The target is precorrin-2 dehydrogenase from Lachnospiraceae, possibly a single domain of it: MAKYFPLFIDISKKTFLVVGAGNISARRVLKLKEFGCKIIVVAKTISATIMDLEDEKLILKERAYDITDIEDADYVIAATNDKELNEKIVWDCNKEGIPVNDASNYKNCDFYFPGIVTEDEMVIGVTSSGSNHKLARRVAGAIRYNIKEIVSKCKKEQESDTKQEEFD

The starting design is a 79-residue minibinder: MSNREKARRYRNFFLLLGEDGGSSMDEFARKAEEKVLKKGKVDVEEVLEAFAEEYKDDPEKYEILKKRFLEFVEEEKKR

The site has two patches. Binder helices 1 and 2 meet target N23, R27, L30, K31 and D52, while helix 4 lies along target R138, G141, R144 and Y145. Binder E19 links the patches through salt bridges to target K31 and R144. Every structure and binding effect here comes from computation, not experiment. Residues belong to the binder unless marked as the target's, and the starting design is the first lead.

Trial 1. How would you characterise the effect of D20→I/S24→A/Y55→F/R68→S on binding?

Prediction: Binding suffers. I20 gives up the salt bridge to target R144, and S68 only grazes that arginine, against which R68 rests. E19 also loses its packing there and its bridge to target K31. Positions 24 and 55 make no lasting target contact either way, so a looser hold around target R144 is the likelier cause.

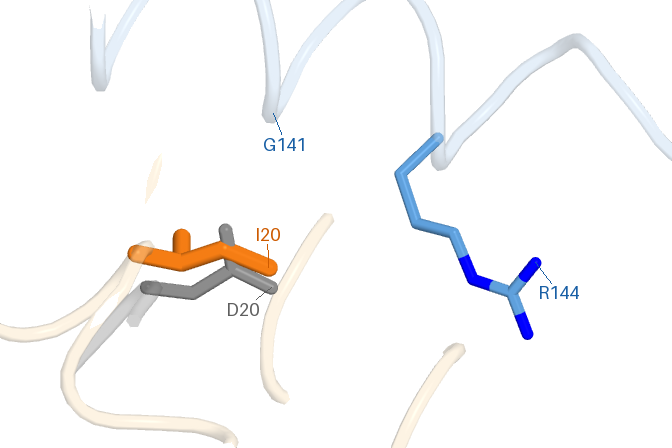
D20→I beside target G141 and R144, with the old side chain gray, the new one orange and target residues blue. Throughout, dashed lines are the polar contacts of just the one model drawn; the text goes by what most predictions agree on, which may be fewer bonds.

Trial 2. Is L15→Y/E63→F affinity-enhancing, affinity-reducing or affinity-neutral?

Prediction: Strongly affinity-reducing. In the current lead, L15 brushes target R27, L30 and T49, and E63 brushes target Y145. The variant cannot be placed reliably, so crowding by the larger aromatic rings is only a guess.

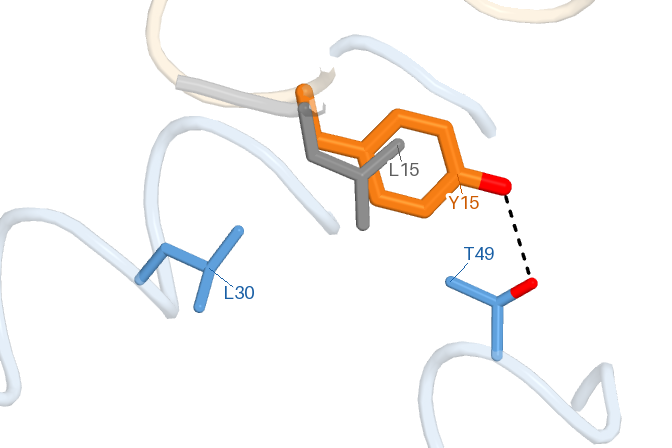
L15→Y beside target L30 and T49.

Trial 3. Is G18→A/E19→D/D20→V/E60→D expected to strengthen or weaken binding?

Prediction: It weakens it greatly, leaving no dependable bound arrangement. G18 and E60 start with only marginal contacts, whereas E19 and D20 both pair with target R144. Shortening one acid and removing its neighbour may undo that anchor on helix 1.

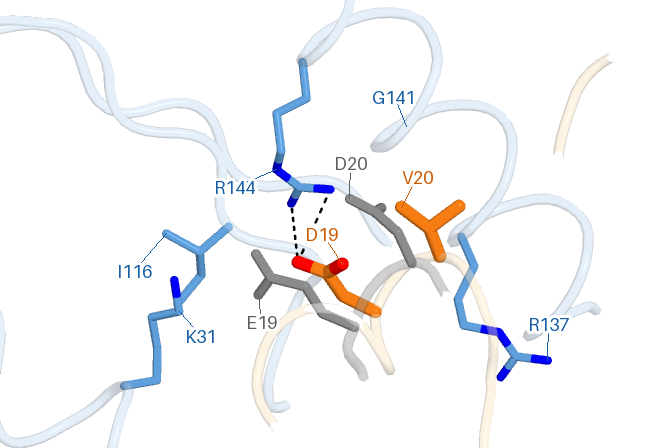
E19→D/D20→V among target K31, I116, R137, G141 and R144.

Trial 4. Which direction does binding move with N12→L/D20→Q?

Prediction: Steeply downward. Beforehand, N12 lies against target L30 and D20 pairs with target R144. Leucine looks a natural partner for another leucine, and glutamine stays polar while dropping the charge, but the modelled complex is too uncertain to show which mutation is costly.

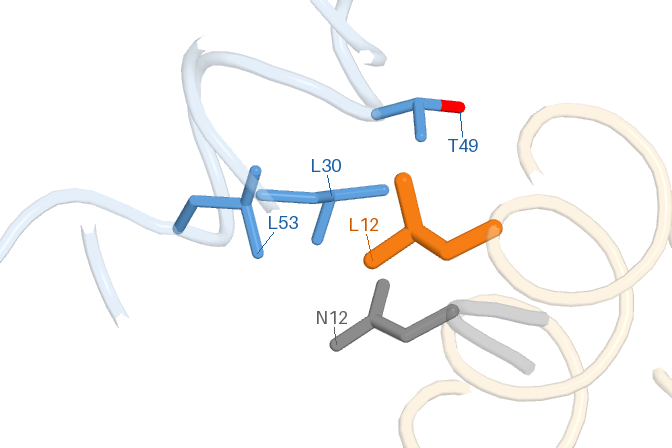
N12→L near target L30, T49 and L53.

Trial 5. Does L15→I/E60→Q retain less affinity than the current lead?

Prediction: No, it holds more, and it becomes the current lead. Where L15 only skims the surface, I15 settles against target A26, R27, L30 and T49. Isoleucine branches closer to the backbone, which may fit this patch better. On helix 4, Q60 turns a faint contact with target R138 into a hydrogen bond, so either mutation could contribute.

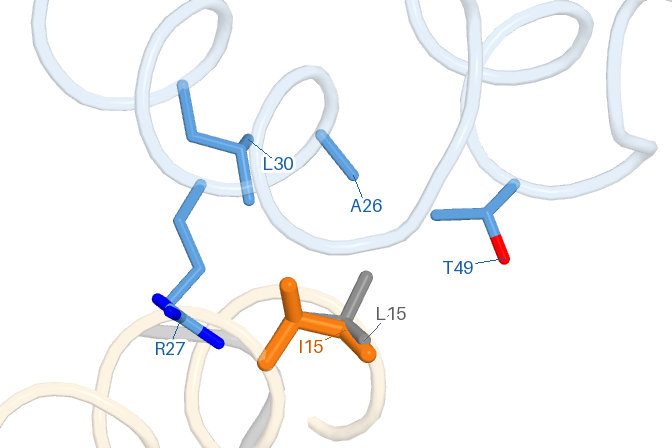
L15→I with target A26, R27, L30 and T49.

Trial 6. What is your verdict on N12→S/E63→Y: a help, a hindrance or neither?

Prediction: A hindrance. S12 still meets target L30, and Y63, like E63, hardly reaches target Y145. Elsewhere, R11 gains a hydrogen bond to target T49 and L16 meets target K31, but packing is lost between R11 and target D52 and between I15 and target R27. These mixed shifts do not clearly explain the decline.

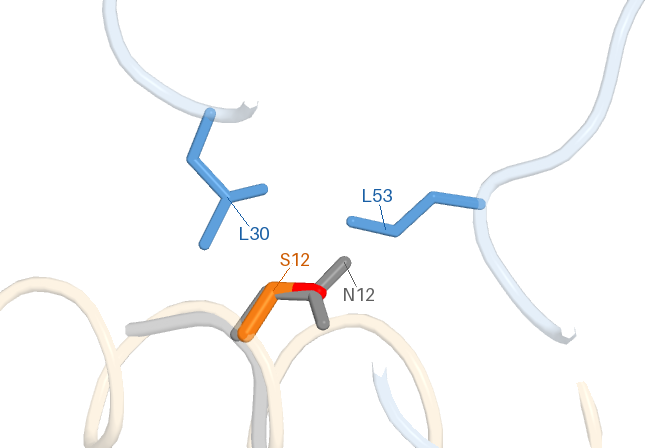
N12→S near target L30 and L53.

Trial 7. What effect does Q60→D/R68→E have on binding?

Prediction: Binding suffers. E68 stays against target R144 and removes a close pairing of positive charges, yet forms no salt bridge. D60 loses the hydrogen bond to target R138, and E19 stops packing against target R144. Placing acids near these arginines appears insufficient without the geometry to pair them.

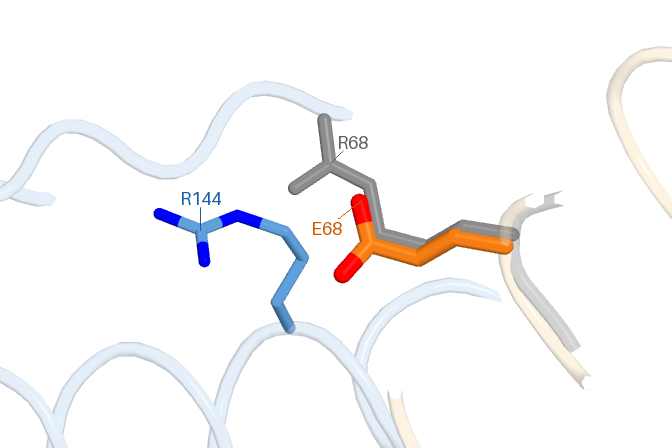
R68→E beside target R144.

Trial 8. How would you categorise R8→Y/R11→K/E19→R/K67→W: affinity-enhancing, affinity-reducing or neutral?

Prediction: Sharply affinity-reducing, with no trustworthy placement. R8 is peripheral in the current lead, but R11 pairs with target D52, E19 with target K31 and R144, and K67 with target E149. Reversing the charge at 19 and removing it at 67 plausibly spoils this complementarity.

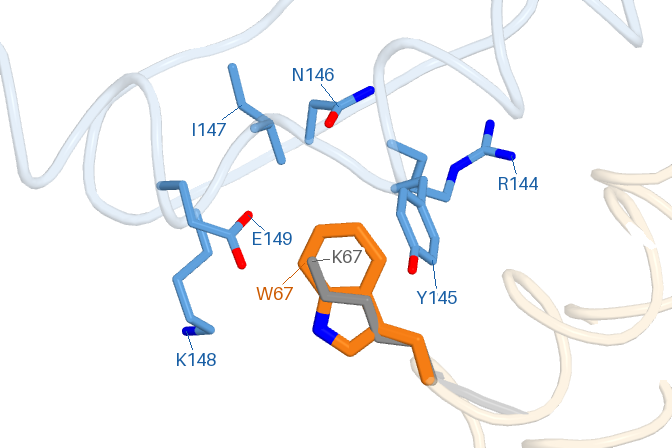
K67→W, overlaid on the earlier design's pose, with target R144 through E149.

Trial 9. Should R11→N/E63→M strengthen or weaken binding?

Prediction: It should weaken it. N11 trades packing and a salt bridge with target D52 for a hydrogen bond to target T49, and K67 loses its bridge to target E149. M63 now rests on target Y145 and R8 on target D52, but these gains apparently fail to repay the lost charge pairs.

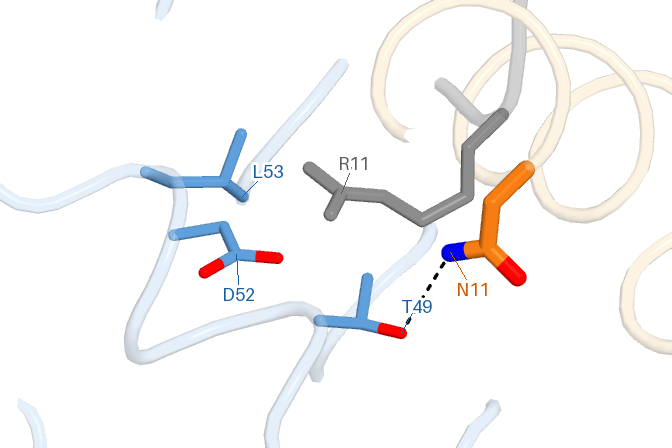
R11→N with target T49, D52 and L53.

Trial 10. Which way does binding go with R8→W/R11→Y/D58→Y/K67→V?

Prediction: Far downward. Uncharged side chains replace those bridging to target D52, R138 and E149, while a bulky tryptophan replaces the lightly engaged R8. The new contacts cannot be resolved, but losing salt bridges on both patches is a reasonable explanation.

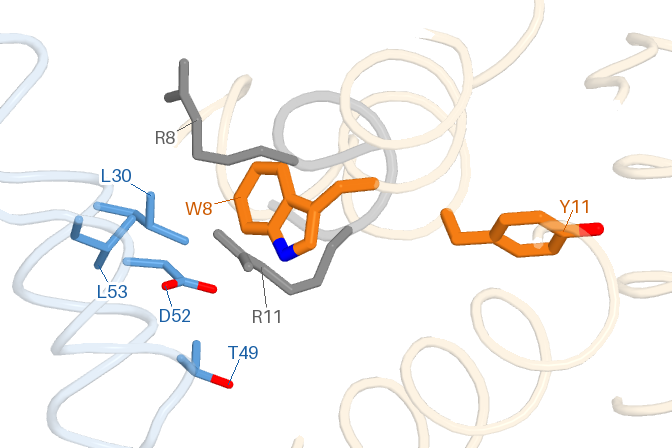
R8→W/R11→Y, overlaid on the earlier design's pose, near target L30, T49, D52 and L53.

Trial 11. Does D20→E/D26→P/R68→H/E71→Q keep less affinity than the current lead?

Prediction: Yes, it keeps less. E20 preserves the bridge to target R144, and H68 adds a hydrogen bond to that residue's backbone. Q71 remains marginal at target K148, which gains a bridge from E75. However, E19 loses its packing against target R144, and P26 loses the hydrogen bond to target N23. Proline, lacking a backbone NH, may also disturb helix 2.

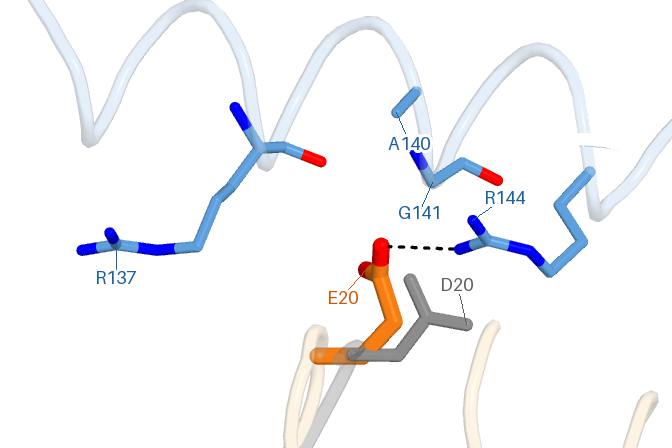
D20→E among target R137, A140, G141 and R144.

Trial 12. Would you call N12→E/D20→N a help, a hindrance or neither?

Prediction: A major hindrance. The mutations put a charge at the position facing hydrophobic target L30 and remove the one paired with target R144. Either could matter, and there is no credible model of the complex to separate them.

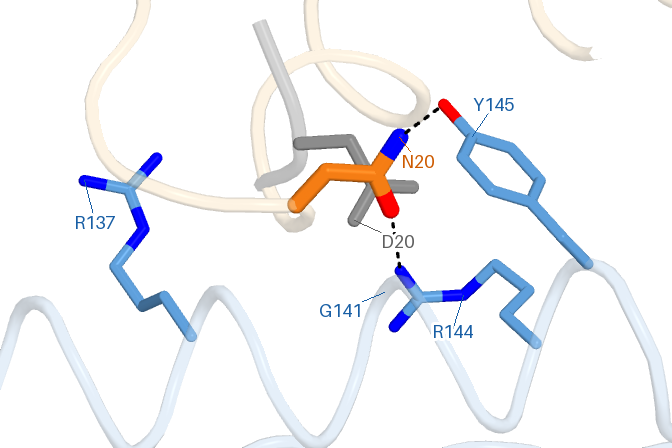
D20→N near target R137, G141, R144 and Y145.

Trial 13. How does binding respond to L16→Y/K67→F?

Prediction: It suffers. Y16 keeps target L30 and reaches target T49, but N12 and I15 lose packing, suggesting that the ring displaces its neighbours. F67 still lies against target Y145, without lysine's hydrogen bond to that backbone or its bridge to target E149.

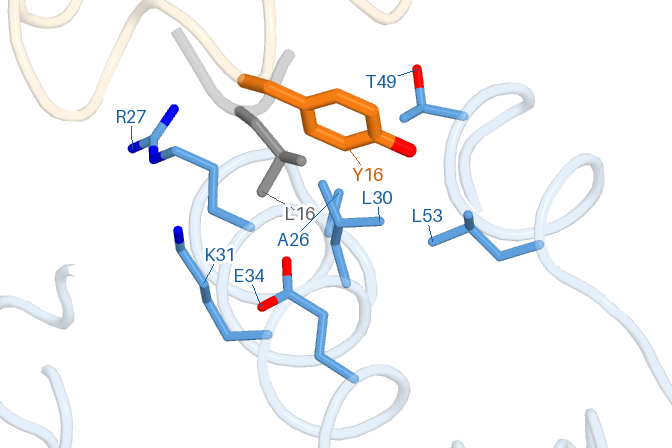
L16→Y with target residues including A26, R27, L30 and T49.

Trial 14. Does K35→L/Q60→E count as affinity-enhancing, affinity-reducing or affinity-neutral?

Prediction: About affinity-neutral, so the current lead stays. Position 35 has no stable target contact with either residue, and E60 returns to grazing target R138. Losing the Q60 hydrogen bond seems to cost little, which points indirectly to I15 as the more useful mutation in trial 5.

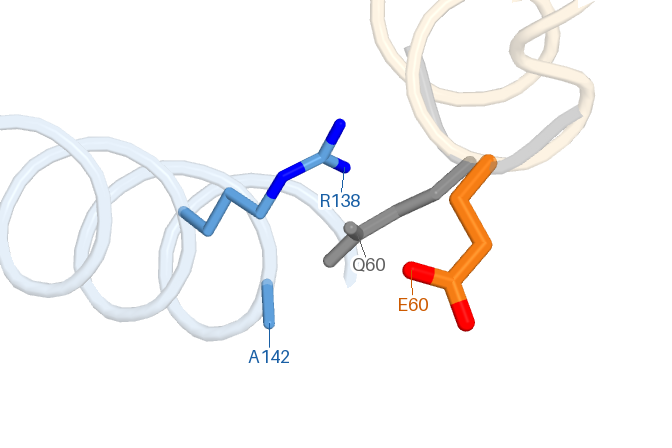
Q60→E beside target R138 and A142.

Trial 15. Does D20→Y/S23→D/Q60→M/K61→M strengthen or weaken binding?

Prediction: It strengthens it, and all four mutations enter the current lead. Y20 exchanges a salt bridge for packing across target A140, G141 and R144, plus a backbone hydrogen bond with target R137. The small alanine and glycine probably leave room for a flat ring. E19 leaves target R144 to lie against target G115 and hydrogen-bond to the backbone of target I116.

D23, previously an unengaged serine, pairs with target R27, and R11 gains contact with target T49. M60 swaps the hydrogen bond to target R138 for packing against target A142, while M61 rests on target R138, where K61 has no steady hold. Nonpolar contact seems to suit this target helix, though no single mutation can claim the gain.

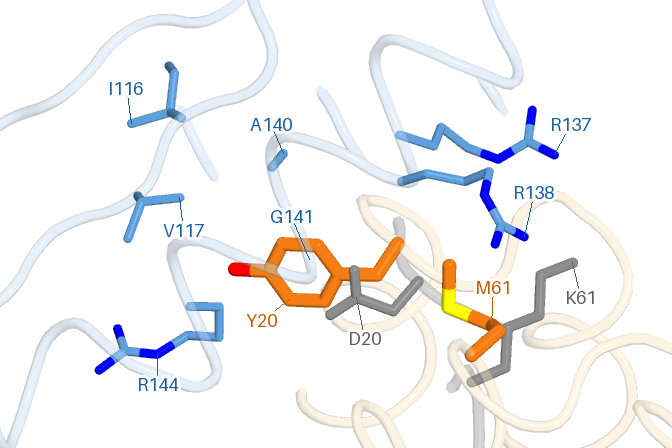
D20→Y/K61→M with target residues including R137, R138, A140, G141 and R144.

Trial 16. In which direction does D26→N/E33→Y move binding?

Prediction: Upward, and both mutations are kept. N26 stays against target N23, though without the hydrogen bond of D26. Y33 makes no lasting contact, but it removes an acid close to target D52. Relief of repulsion may explain the gain, although the two mutations are not tested apart.

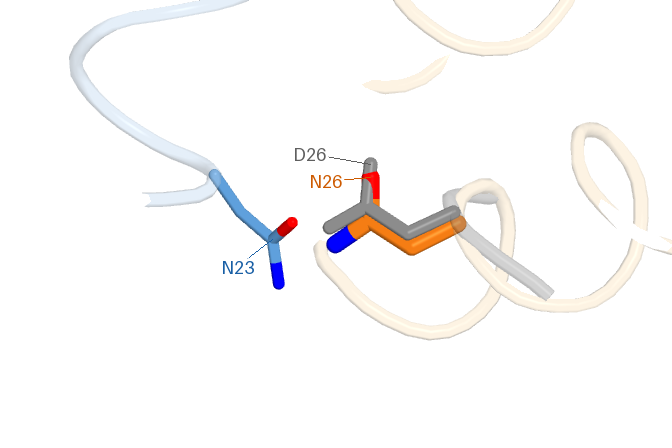
D26→N beside target N23.

The best design comes from trial 16. It carries L15→I/D20→Y/S23→D/D26→N/E33→Y/E60→M/K61→M and is predicted to bind far better than the start: MSNREKARRYRNFFILLGEYGGDSMNEFARKAYEKVLKKGKVDVEEVLEAFAEEYKDDPMMYEILKKRFLEFVEEEKKR

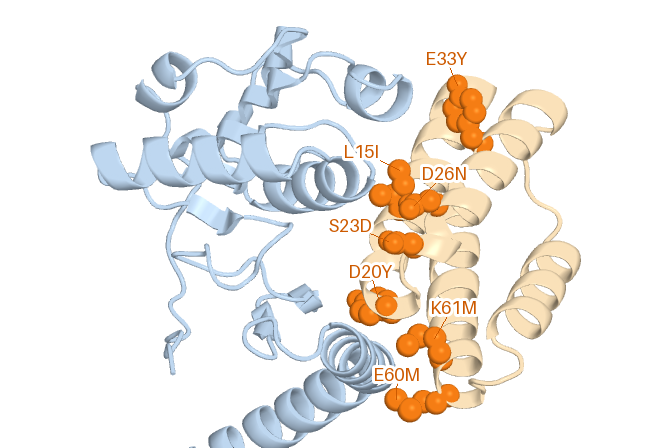
The final complex, with the target pale blue, the binder pale orange and side chains that differ from the start as orange spheres.

What does this target want from a binder?

On the first patch, the predictions favor compact packing around target L30 from N12, I15 and L16, with N26 against target N23. Target D52 takes salt bridges from R8 and R11, and seems better off without an acid at position 33.

On the second, they favor a tyrosine at 20 over target A140, G141 and R144, with E19 reaching the backbone of target G115 and I116. Nonpolar M61 and I64 cover target R138, G141 and Y145, while D58 and K67 supply charge partners for target R138 and E149. The contacts of D23 and M60 do not persist in the final model, so their roles are less certain.

The predictions disfavor variants with aromatic rings at 15 or 16, proline at 26, or replacements for R11, N12, E19 or K67. At position 20, isoleucine, valine, glutamine, glutamate and asparagine all appear only in poorer variants. Since every trial combines mutations, these preferences remain inferences.